A binder for this site has to satisfy two kinds of surface at once: a helix lined with greasy side chains but interrupted by serine and an acidic residue, and a neighboring strand and loop region where small residues sit beside exposed backbone and a positive charge. Nonpolar side chains must fill the first without leaving polar groups unpaired at the second. The target is a cell wall-associated NlpC family hydrolase from Gammaproteobacteria, possibly one domain of it; enzymes of this family typically cut peptide bonds in the bacterial cell wall. All structures and outcomes described here are computed by a prediction model, and no binding has been measured.

Target sequence: MTLCASVQLFRSAATFVAAIALLSGCATAPPPARLPPLGDVAPPPGSLETPMPTPQSGATASIGSEIVLRAISLLGAPYRFGASGPKAFDCSGLVQFVHEELGIFVPRTAAEQYKAAAPVRLEDIEPGDLLFFRISGKRISHVAIYAGSGRFVHAPQTGRPIELRLLDDDYYKPRLAGAGRLF

Starting binder: QEEKKFNKVLLTYLEILIKKFRSLKDKNTEFIEEYFETLLKLAKVAKLIDEKEIKKEKKKFEIASKKNSKKAEEAFEKAFKEVYEKLKKLIQ

Predicted complex (target, then binder):
């Protein structure tokens, strides 16, 4: 008859701990105001010091340059199929990771990213725009981040880390299907 | 000509990097190391340093970083100025 009181006490304490955790945990609160590490950890969206762009029509170049800088910070990171960071990436995982660090939601696959992106004419591409490729066949199967002046950053394939390449390339240039912008 | 155009774009990335670095209120050595690694990657992309020089610069940074975060910050700022000035010379 005396064992029930002890069991009730433990269960009540667990209930209070859970309630206190919910009240003290501002789950919707942004992380502390400090810059997340570049390329080491994939923190949640809402990277520090990404103010809302100045008037939206004029802010595209600054956001695009931020995307490229974050992609450059990942040069040398290993490729892994299905990975989206923080330590390894596939092609669309790299794109998703660097955009989400700026609070921009991005679909997971290259084909979905192509469909979601606002189309950009190839003559109008700017740093941070996405380049979409058909590697073999008719489907969009690869995506890269345009780094300016005919160069792009991408996670290429198993055995090759994230790299910077020229778009004017006998392999990539003929496989380029289009460009788009997700920011 | 194409390299000069890209070096101007890289200069923009350096300017964003330093602005973000200097806006940090609390710089621990881990954050400073991440900025330093990114700086070296920009320098490598600009062809200002090779892998041998990267290892040397990382070792110098590690020595400063082990002392305290202020020494790590000073090491980063010095390395940034060197990369920035070298890149500006390539653009001229």
């Amino acid at each position: 008859m005396t064992l029930c009181a002890s069991v009730q006490l433990f269960r009540s304490a667990a209930t209070f701990v859970a309630a206190i955790a919910l009240l003290s945990g501002c789950a919707t609160a942004p992380p502390p105001a400090r810059l997340p590490p570049l390329g080491d950890v994939a923190p949640p969206p809402g990277s520090l010091e990404t103010p809302m762009p100045t008037p939206q029509s004029g802010a595209t170049a600054s956001i695009g340059s931020e995307i490229v800088l974050r992609a450059i910070s990942l040069l040398g990171a290993p490729y892994r199929f299905g990975a989206s960071g923080p330590k390894a990436f596939d092609c669309s995982g790299l794109v998703q990771f660097v955009h989400e660090e700026l609070g921009i939601f991005v679909p997971r696959t290259a084909a979905e990213q192509y469909k979601a992106a606002a189309p950009v004419r190839l003559e109008d591409i700017e740093p941070g725009d996405l380049l979409f490729f058909r590697i073999s066949g008719k489907r969009i199967s690869h995506v890269a981040i345009y780094a300016g002046s005919g160069r792009f950053v991408h996670a290429p394939q198993t055995g090759r880390p994230i790299e910077l390449r020229l778009l004017d390339d006998d392999y990539y240039k003929p496989r380029l299907a289009g460009a788009g912008r997700l920011f | 000509q194409e390299e000069k155009k890209f070096n101007k774009v890289l200069l923009t990335y350096l300017e964003i990097l330093i602005k973000k670095f200097r806006s940090l209120k609390d710089k621990n050595t881990e954050f400073i190391e991440e900025y330093f690694e990114t700086l070296l990657k920009l320098a490598k992309v600009a062809k200002l340093i090779d892998e041998k020089e990267i290892k040397k610069e990382k070792k110098k940074f590690e020595i400063a970083s082990k002392k305290n975060s202020k020494k790590a910050e000073e090491a980063f700022e010095k390395a940034f100025k060197e990369v920035y000035e070298k890149l500006k010379k390539l653009i001229q």

The starting binder is a 92-residue helical protein, and it serves as the first reference. On its first helix, F6 covers the target's A147, G148, S149, R151 and L164, while its backbone hydrogen-bonds to S149. Y13 lies against the target's S65, V68 and I72, and its side chain hydrogen-bonds to the backbone of A147. I16 and L17 meet the target's L69, and K20 forms a salt bridge with E66. On the second helix, Y35, T38, K41, L42 and V45 continue the contact. Each candidate below carries two replacements and is compared with the reference of that moment.

Positions 17 and 34

The replacements are L to M at position 17 and E to K at position 34. Together they are predicted to be harmless, with binding about unchanged, and the reference stays. On the first helix, M17 keeps the contact with the target's L69 that L17 makes. On the second, E34 only grazes the target's L38, and K34 only grazes L48. Methionine is also flexible and nonpolar, which probably explains why it substitutes easily.

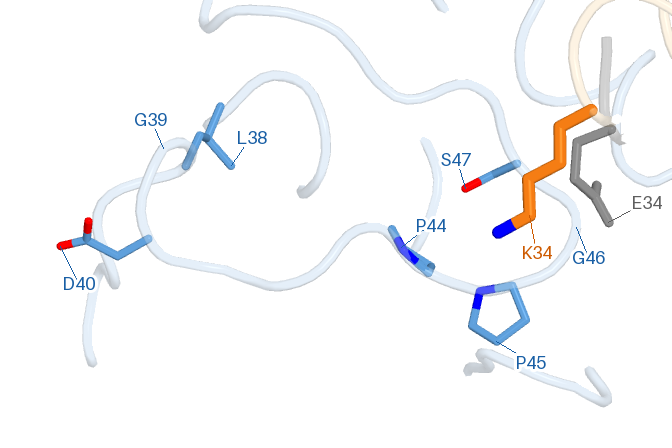
E to K at position 34, with the old side chain in gray, the new one in orange and target residues including L38, P44 and P45 in blue. Throughout, dashed lines are the polar contacts of just the one model drawn; some don't hold up in repeat predictions, and the text doesn't count them.

Positions 35 and 42

Here Y becomes W at position 35 and L becomes F at position 42, both on the second helix. The pair is predicted to weaken binding greatly, so the reference stays. Y35 rests on the target's L35 and L38, and W35 has no steady contact. F42 keeps the target's I72 and adds L69, so the contact list alone does not condemn it. The added bulk of two larger aromatic rings may be hard to accommodate, but the two effects cannot be separated.

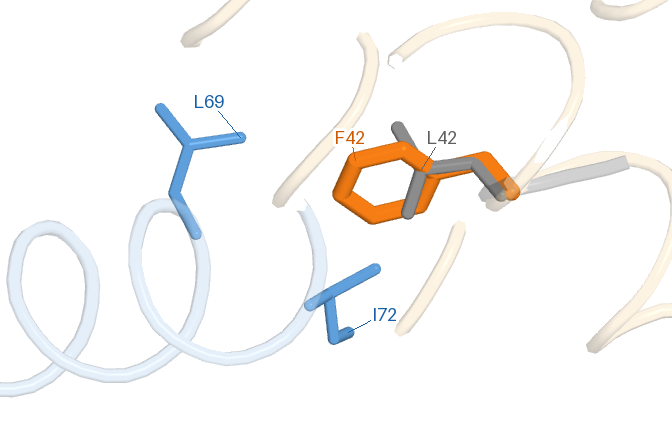
L to F at position 42 beside the target's L69 and I72, with the old binder laid onto the new pose.

Positions 6 and 34

F is replaced by L at position 6, and E by G at position 34. This candidate is predicted to be severely harmful, and the reference stays. F6 spans five target residues and bonds through its backbone to S149; L6 keeps only the packing against R151. E34 has little contact to lose. The smaller, non-aromatic leucine probably covers too little surface, though the glycine's share is not isolated.

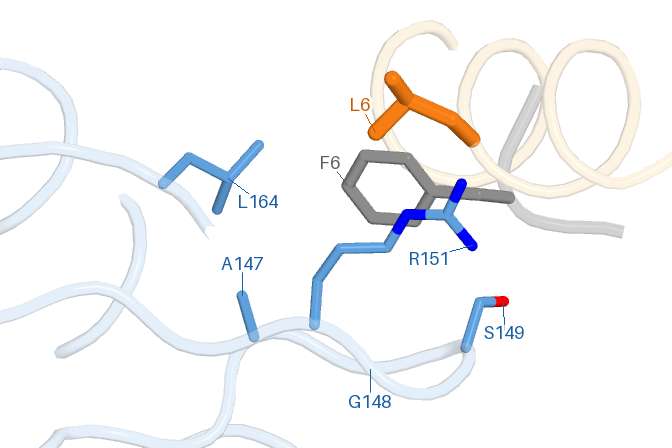
F to L at position 6, with the target's A147, G148, S149, R151 and L164.

Positions 2 and 16

The replacements are E to S at position 2 and I to L at position 16, both on the first helix. Binding is predicted to strengthen, and both are carried forward into a new reference. E2 only grazes the target's S149 and R151, whereas S2 hydrogen-bonds to R151, including through its backbone. L16 keeps I16's contacts with the target's S65 and L69 and adds E66. Leucine's different branching may let it reach further, but the gain belongs to the pair.

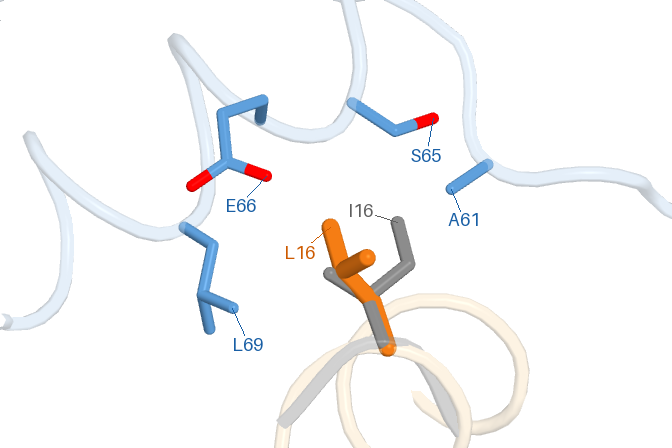
I to L at position 16 near the target's A61, S65, E66 and L69, with the old binder laid onto the new pose.

Positions 13 and 35

Y becomes S at position 13 and T at position 35. The candidate is predicted to bind about as well as the reference, which stays. Y13 gives up its packing on the target's S65, V68 and I72 and its bond to the backbone of A147; S13 touches only L69. Position 35 has no steady contact before or after. Elsewhere, the binder's E3 gains a salt bridge with the target's R151, while S2 loses its backbone bond there. Serine is small and uncharged, which may be why the site tolerates it.

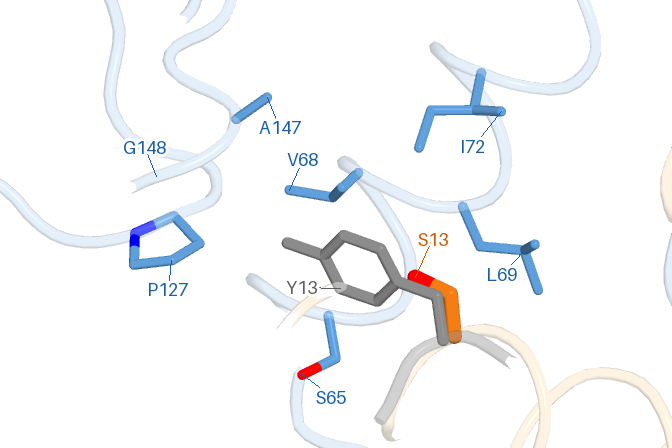
Y to S at position 13, with target residues including S65, V68, I72 and A147.

Positions 5 and 6

K is replaced by T at position 5, and F by K at position 6. The effect is predicted to be strongly harmful, and the reference stays. K5 only brushes the target's S149, but F6 covers the patch from A147 to R151 and L164. With both replacements, the model no longer places this part of the binder reliably. Lysine swaps an aromatic surface for a positive charge near the target's R151, a likely liability, though T5 may contribute.

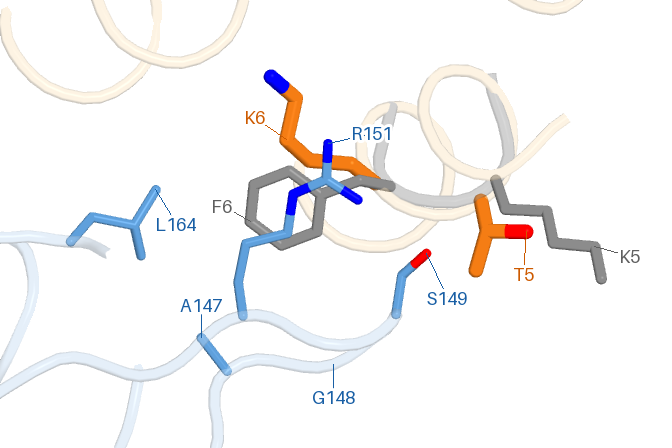
F to K at position 6 and K to T at position 5, laid onto the earlier pose, with the target's A147, G148, S149, R151 and L164.

Positions 3 and 16

This candidate has E to S at position 3 and L to F at position 16. It is predicted to weaken binding greatly, and the reference stays. Position 3 grazes the target's R151 either way. L16 touches the target's S65, E66 and L69; F16 touches S62, S65 and E66, losing the greasy L69. Both of S2's hydrogen bonds to R151 also disappear. Phenylalanine is probably too bulky for the space that leucine fills.

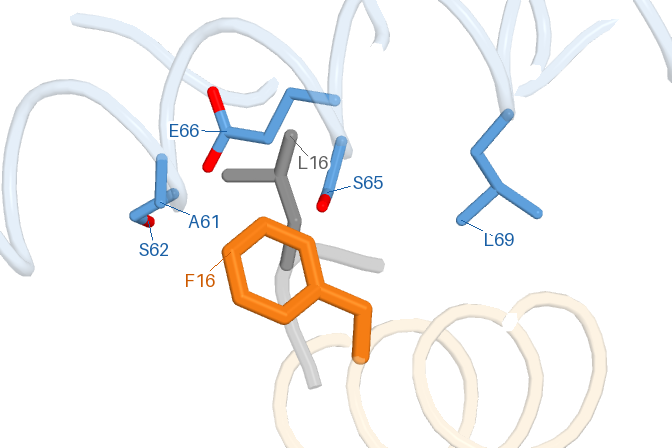
L to F at position 16, with the target's A61, S62, S65, E66 and L69.

Positions 13 and 25

Y is replaced by K at position 13, and K by W at position 25, in a loop. The pair is predicted to be very harmful, and the reference stays. K13 hydrogen-bonds to the target's S65 and packs near V68 and L69, but it loses I72 and the bond to A147's backbone. Position 25 has no steady contact in either version. A positive charge is probably a poor match for the nonpolar residues here, though W25 cannot be excluded as a cause.

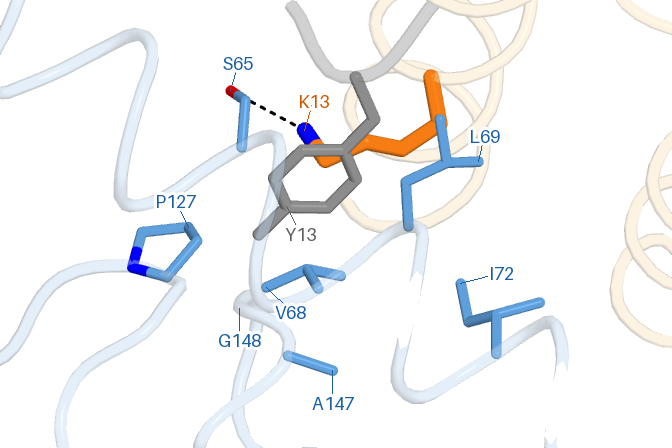
Y to K at position 13, with target residues including S65, V68, L69, I72 and A147.

Positions 9 and 45

V becomes D at position 9 on the first helix and L at position 45 on the second. The candidate is predicted to strengthen binding, and both replacements enter the new reference. V9 merely grazes the target's A147, whereas D9 hydrogen-bonds to S149. V45 packs on the target's L164; L45 keeps that contact and adds I72 and L75. Leucine's larger nonpolar side chain suits these neighbors, but the separate contributions are unknown.

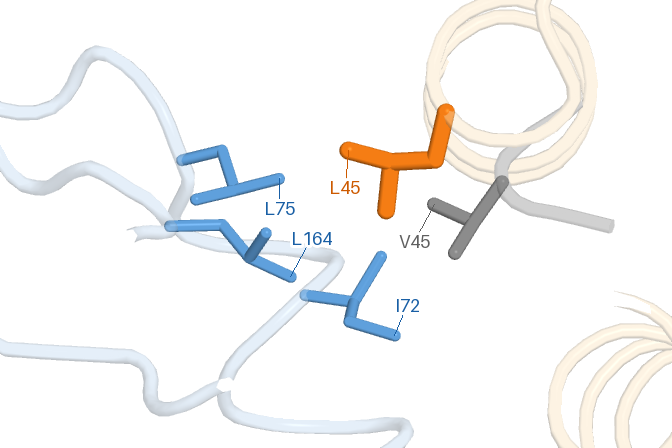
V to L at position 45, with the target's I72, L75 and L164.

Positions 9 and 35

The replacements are D to H at position 9 and Y to T at position 35. They are predicted to be harmless overall, without improving on the reference, which stays. H9 loses D9's hydrogen bond to the target's S149 but packs on P127 and G148. T35 loses Y35's contact with L38. The new contacts of histidine's larger ring may offset the lost bond.

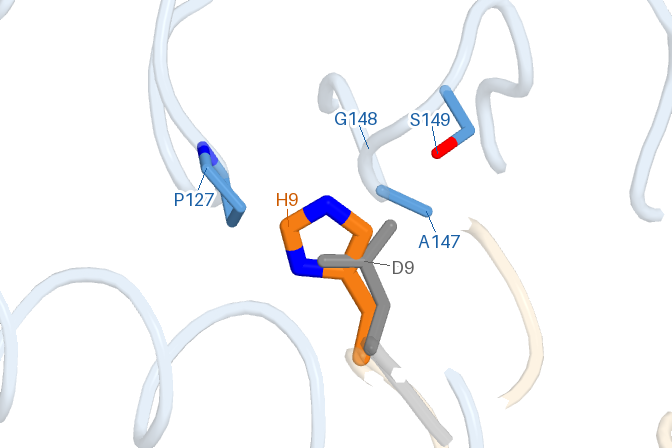
D to H at position 9, with the target's P127, A147, G148 and S149.

Positions 19 and 24

K is replaced by R at position 19, and L by M at position 24. Predicted binding is about the same, and the reference stays. Neither original residue has a steady target contact. R19 just reaches the target's P55, and M24 packs on P36, while Y35 loses L38. These are small exchanges at the edge of the interface, and they bring no predicted benefit.

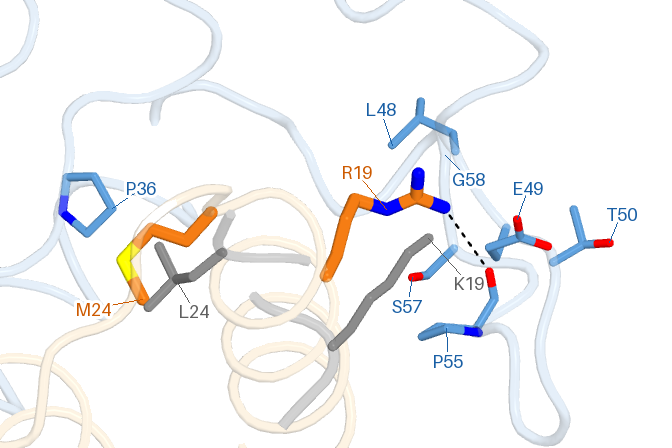
K to R at position 19 and L to M at position 24, with target residues including P36, L48 and P55.

Positions 30 and 62

E becomes L at position 30 on the second helix and V at position 62 on the third. This candidate is predicted to be harmless, and the reference stays. None of the four side chains, old or new, has a steady contact with the target. That absence is the likely reason for so little change.

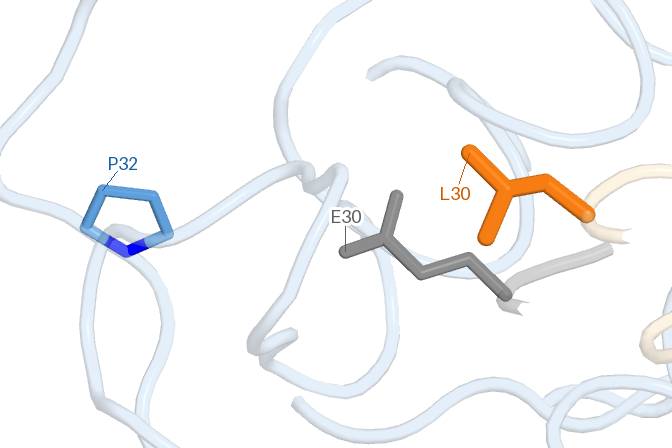
E to L at position 30, with the target's P32.

Positions 20 and 34

Here K becomes R at position 20 and E becomes A at position 34. Binding is predicted to be essentially unchanged, so the reference stays. R20 keeps K20's salt bridge with the target's E66 and its packing on L38, though it also comes near the like-charged R70. A34 settles against the target's A33 and R34, where E34 only grazed L35 and P37. Arginine preserves the positive charge that E66 pairs with, which probably accounts for its acceptance.

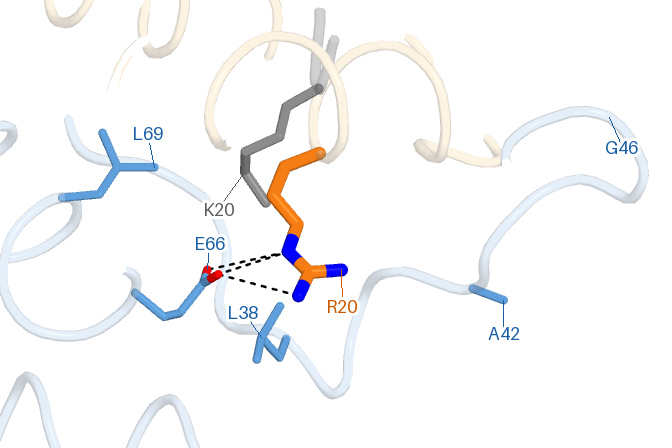
K to R at position 20, with target residues including L38, E66 and L69.

Positions 6 and 16

F is replaced by L at position 6, and L by I at position 16. The candidate is predicted to weaken binding plainly, and the reference stays. L6 keeps the backbone bond to the target's S149 but packs only on R151, losing S149 and L164. I16 retains the target's S65 and L69 but drops E66. Reduced side-chain coverage at both positions probably contributes, in proportions that remain unknown.

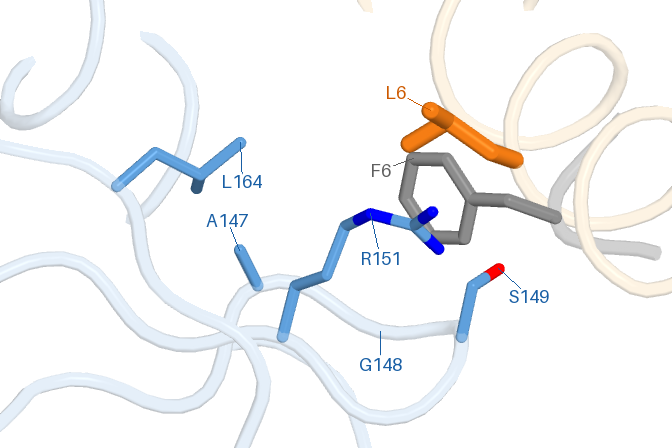
F to L at position 6, with the target's A147, G148, S149, R151 and L164.

Positions 13 and 16

Y becomes R at position 13, and L becomes K at position 16. The outcome is predicted to be severely harmful, and the reference stays. Y13 and L16 together cover the target's S65, E66, V68, L69 and I72; with the replacements, the model finds no dependable placement for either residue. Two positive charges facing a largely nonpolar helix surface are a likely cause, though neither is tested alone.

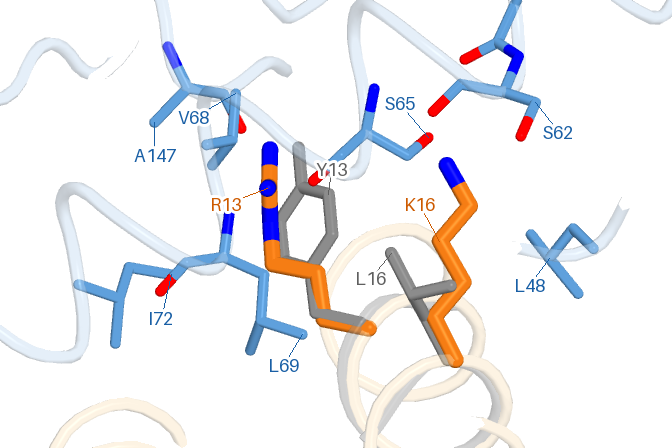
Y to R at position 13 and L to K at position 16, laid onto the earlier pose, with target residues including S65, V68, L69 and I72.

Positions 34 and 45

The replacements are E to Y at position 34 and L to K at position 45. They are predicted to weaken binding greatly, and the reference stays. E34 makes only slight contact, whereas L45 packs on the target's I72, L75 and L164. Neither new residue is placed reliably. Putting a charge among those three nonpolar residues is the likelier problem, but Y34 may add to it.

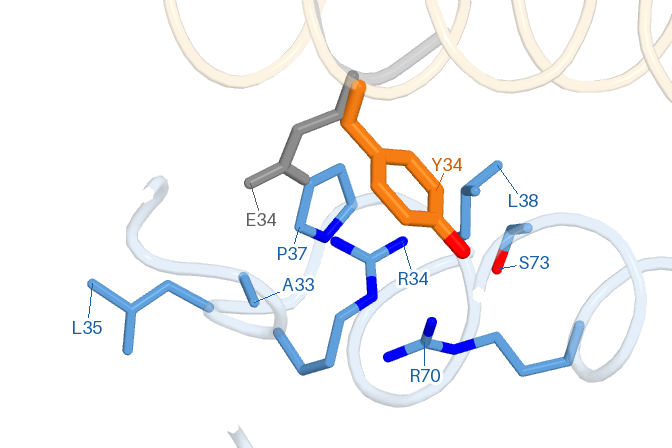
E to Y at position 34, laid onto the earlier pose, with target residues including L35, P37, L38 and R70.

The overall best

The best design is the reference set by the candidate with D9 and L45. It differs from the starting binder by E to S at position 2, V to D at position 9, I to L at position 16 and V to L at position 45, and it is predicted to bind far better than the start.

Final binder: QSEKKFNKDLLTYLELLIKKFRSLKDKNTEFIEEYFETLLKLAKLAKLIDEKEIKKEKKKFEIASKKNSKKAEEAFEKAFKEVYEKLKKLIQ

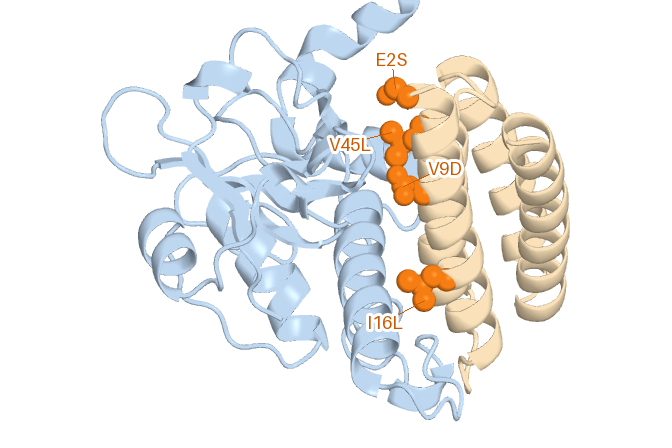
The whole final complex, with the target in pale blue, the binder in pale orange and the side chains that differ from the start as orange spheres.

What this target wants from a binder

The predictions favor a nonpolar core carried by both binder helices. Position 6 favors phenylalanine: every candidate that replaces it does worse, though always alongside another change. Position 16 favors leucine over isoleucine, phenylalanine or lysine, again only in paired tests. Position 45 favors leucine, which meets the target's I72, L75 and L164; lysine there coincides with a large predicted loss. L42 also touches I72, and its one replacement, by phenylalanine, comes in a harmful pair.

Around this core, polar groups serve specific partners. A positive charge at position 20 pairs with the target's E66, and arginine does so about as well as lysine. S2 and D9 hydrogen-bond to the target's R151 and S149, although histidine at position 9 is tolerated in its pair. Position 13 accepts tyrosine or serine, while lysine and arginine appear only in strongly harmful candidates. Position 35 tolerates threonine, and position 34 tolerates lysine or alanine. What the predictions advise against is placing positive charge at the nonpolar contacts, trimming F6, or adding bulk at position 16.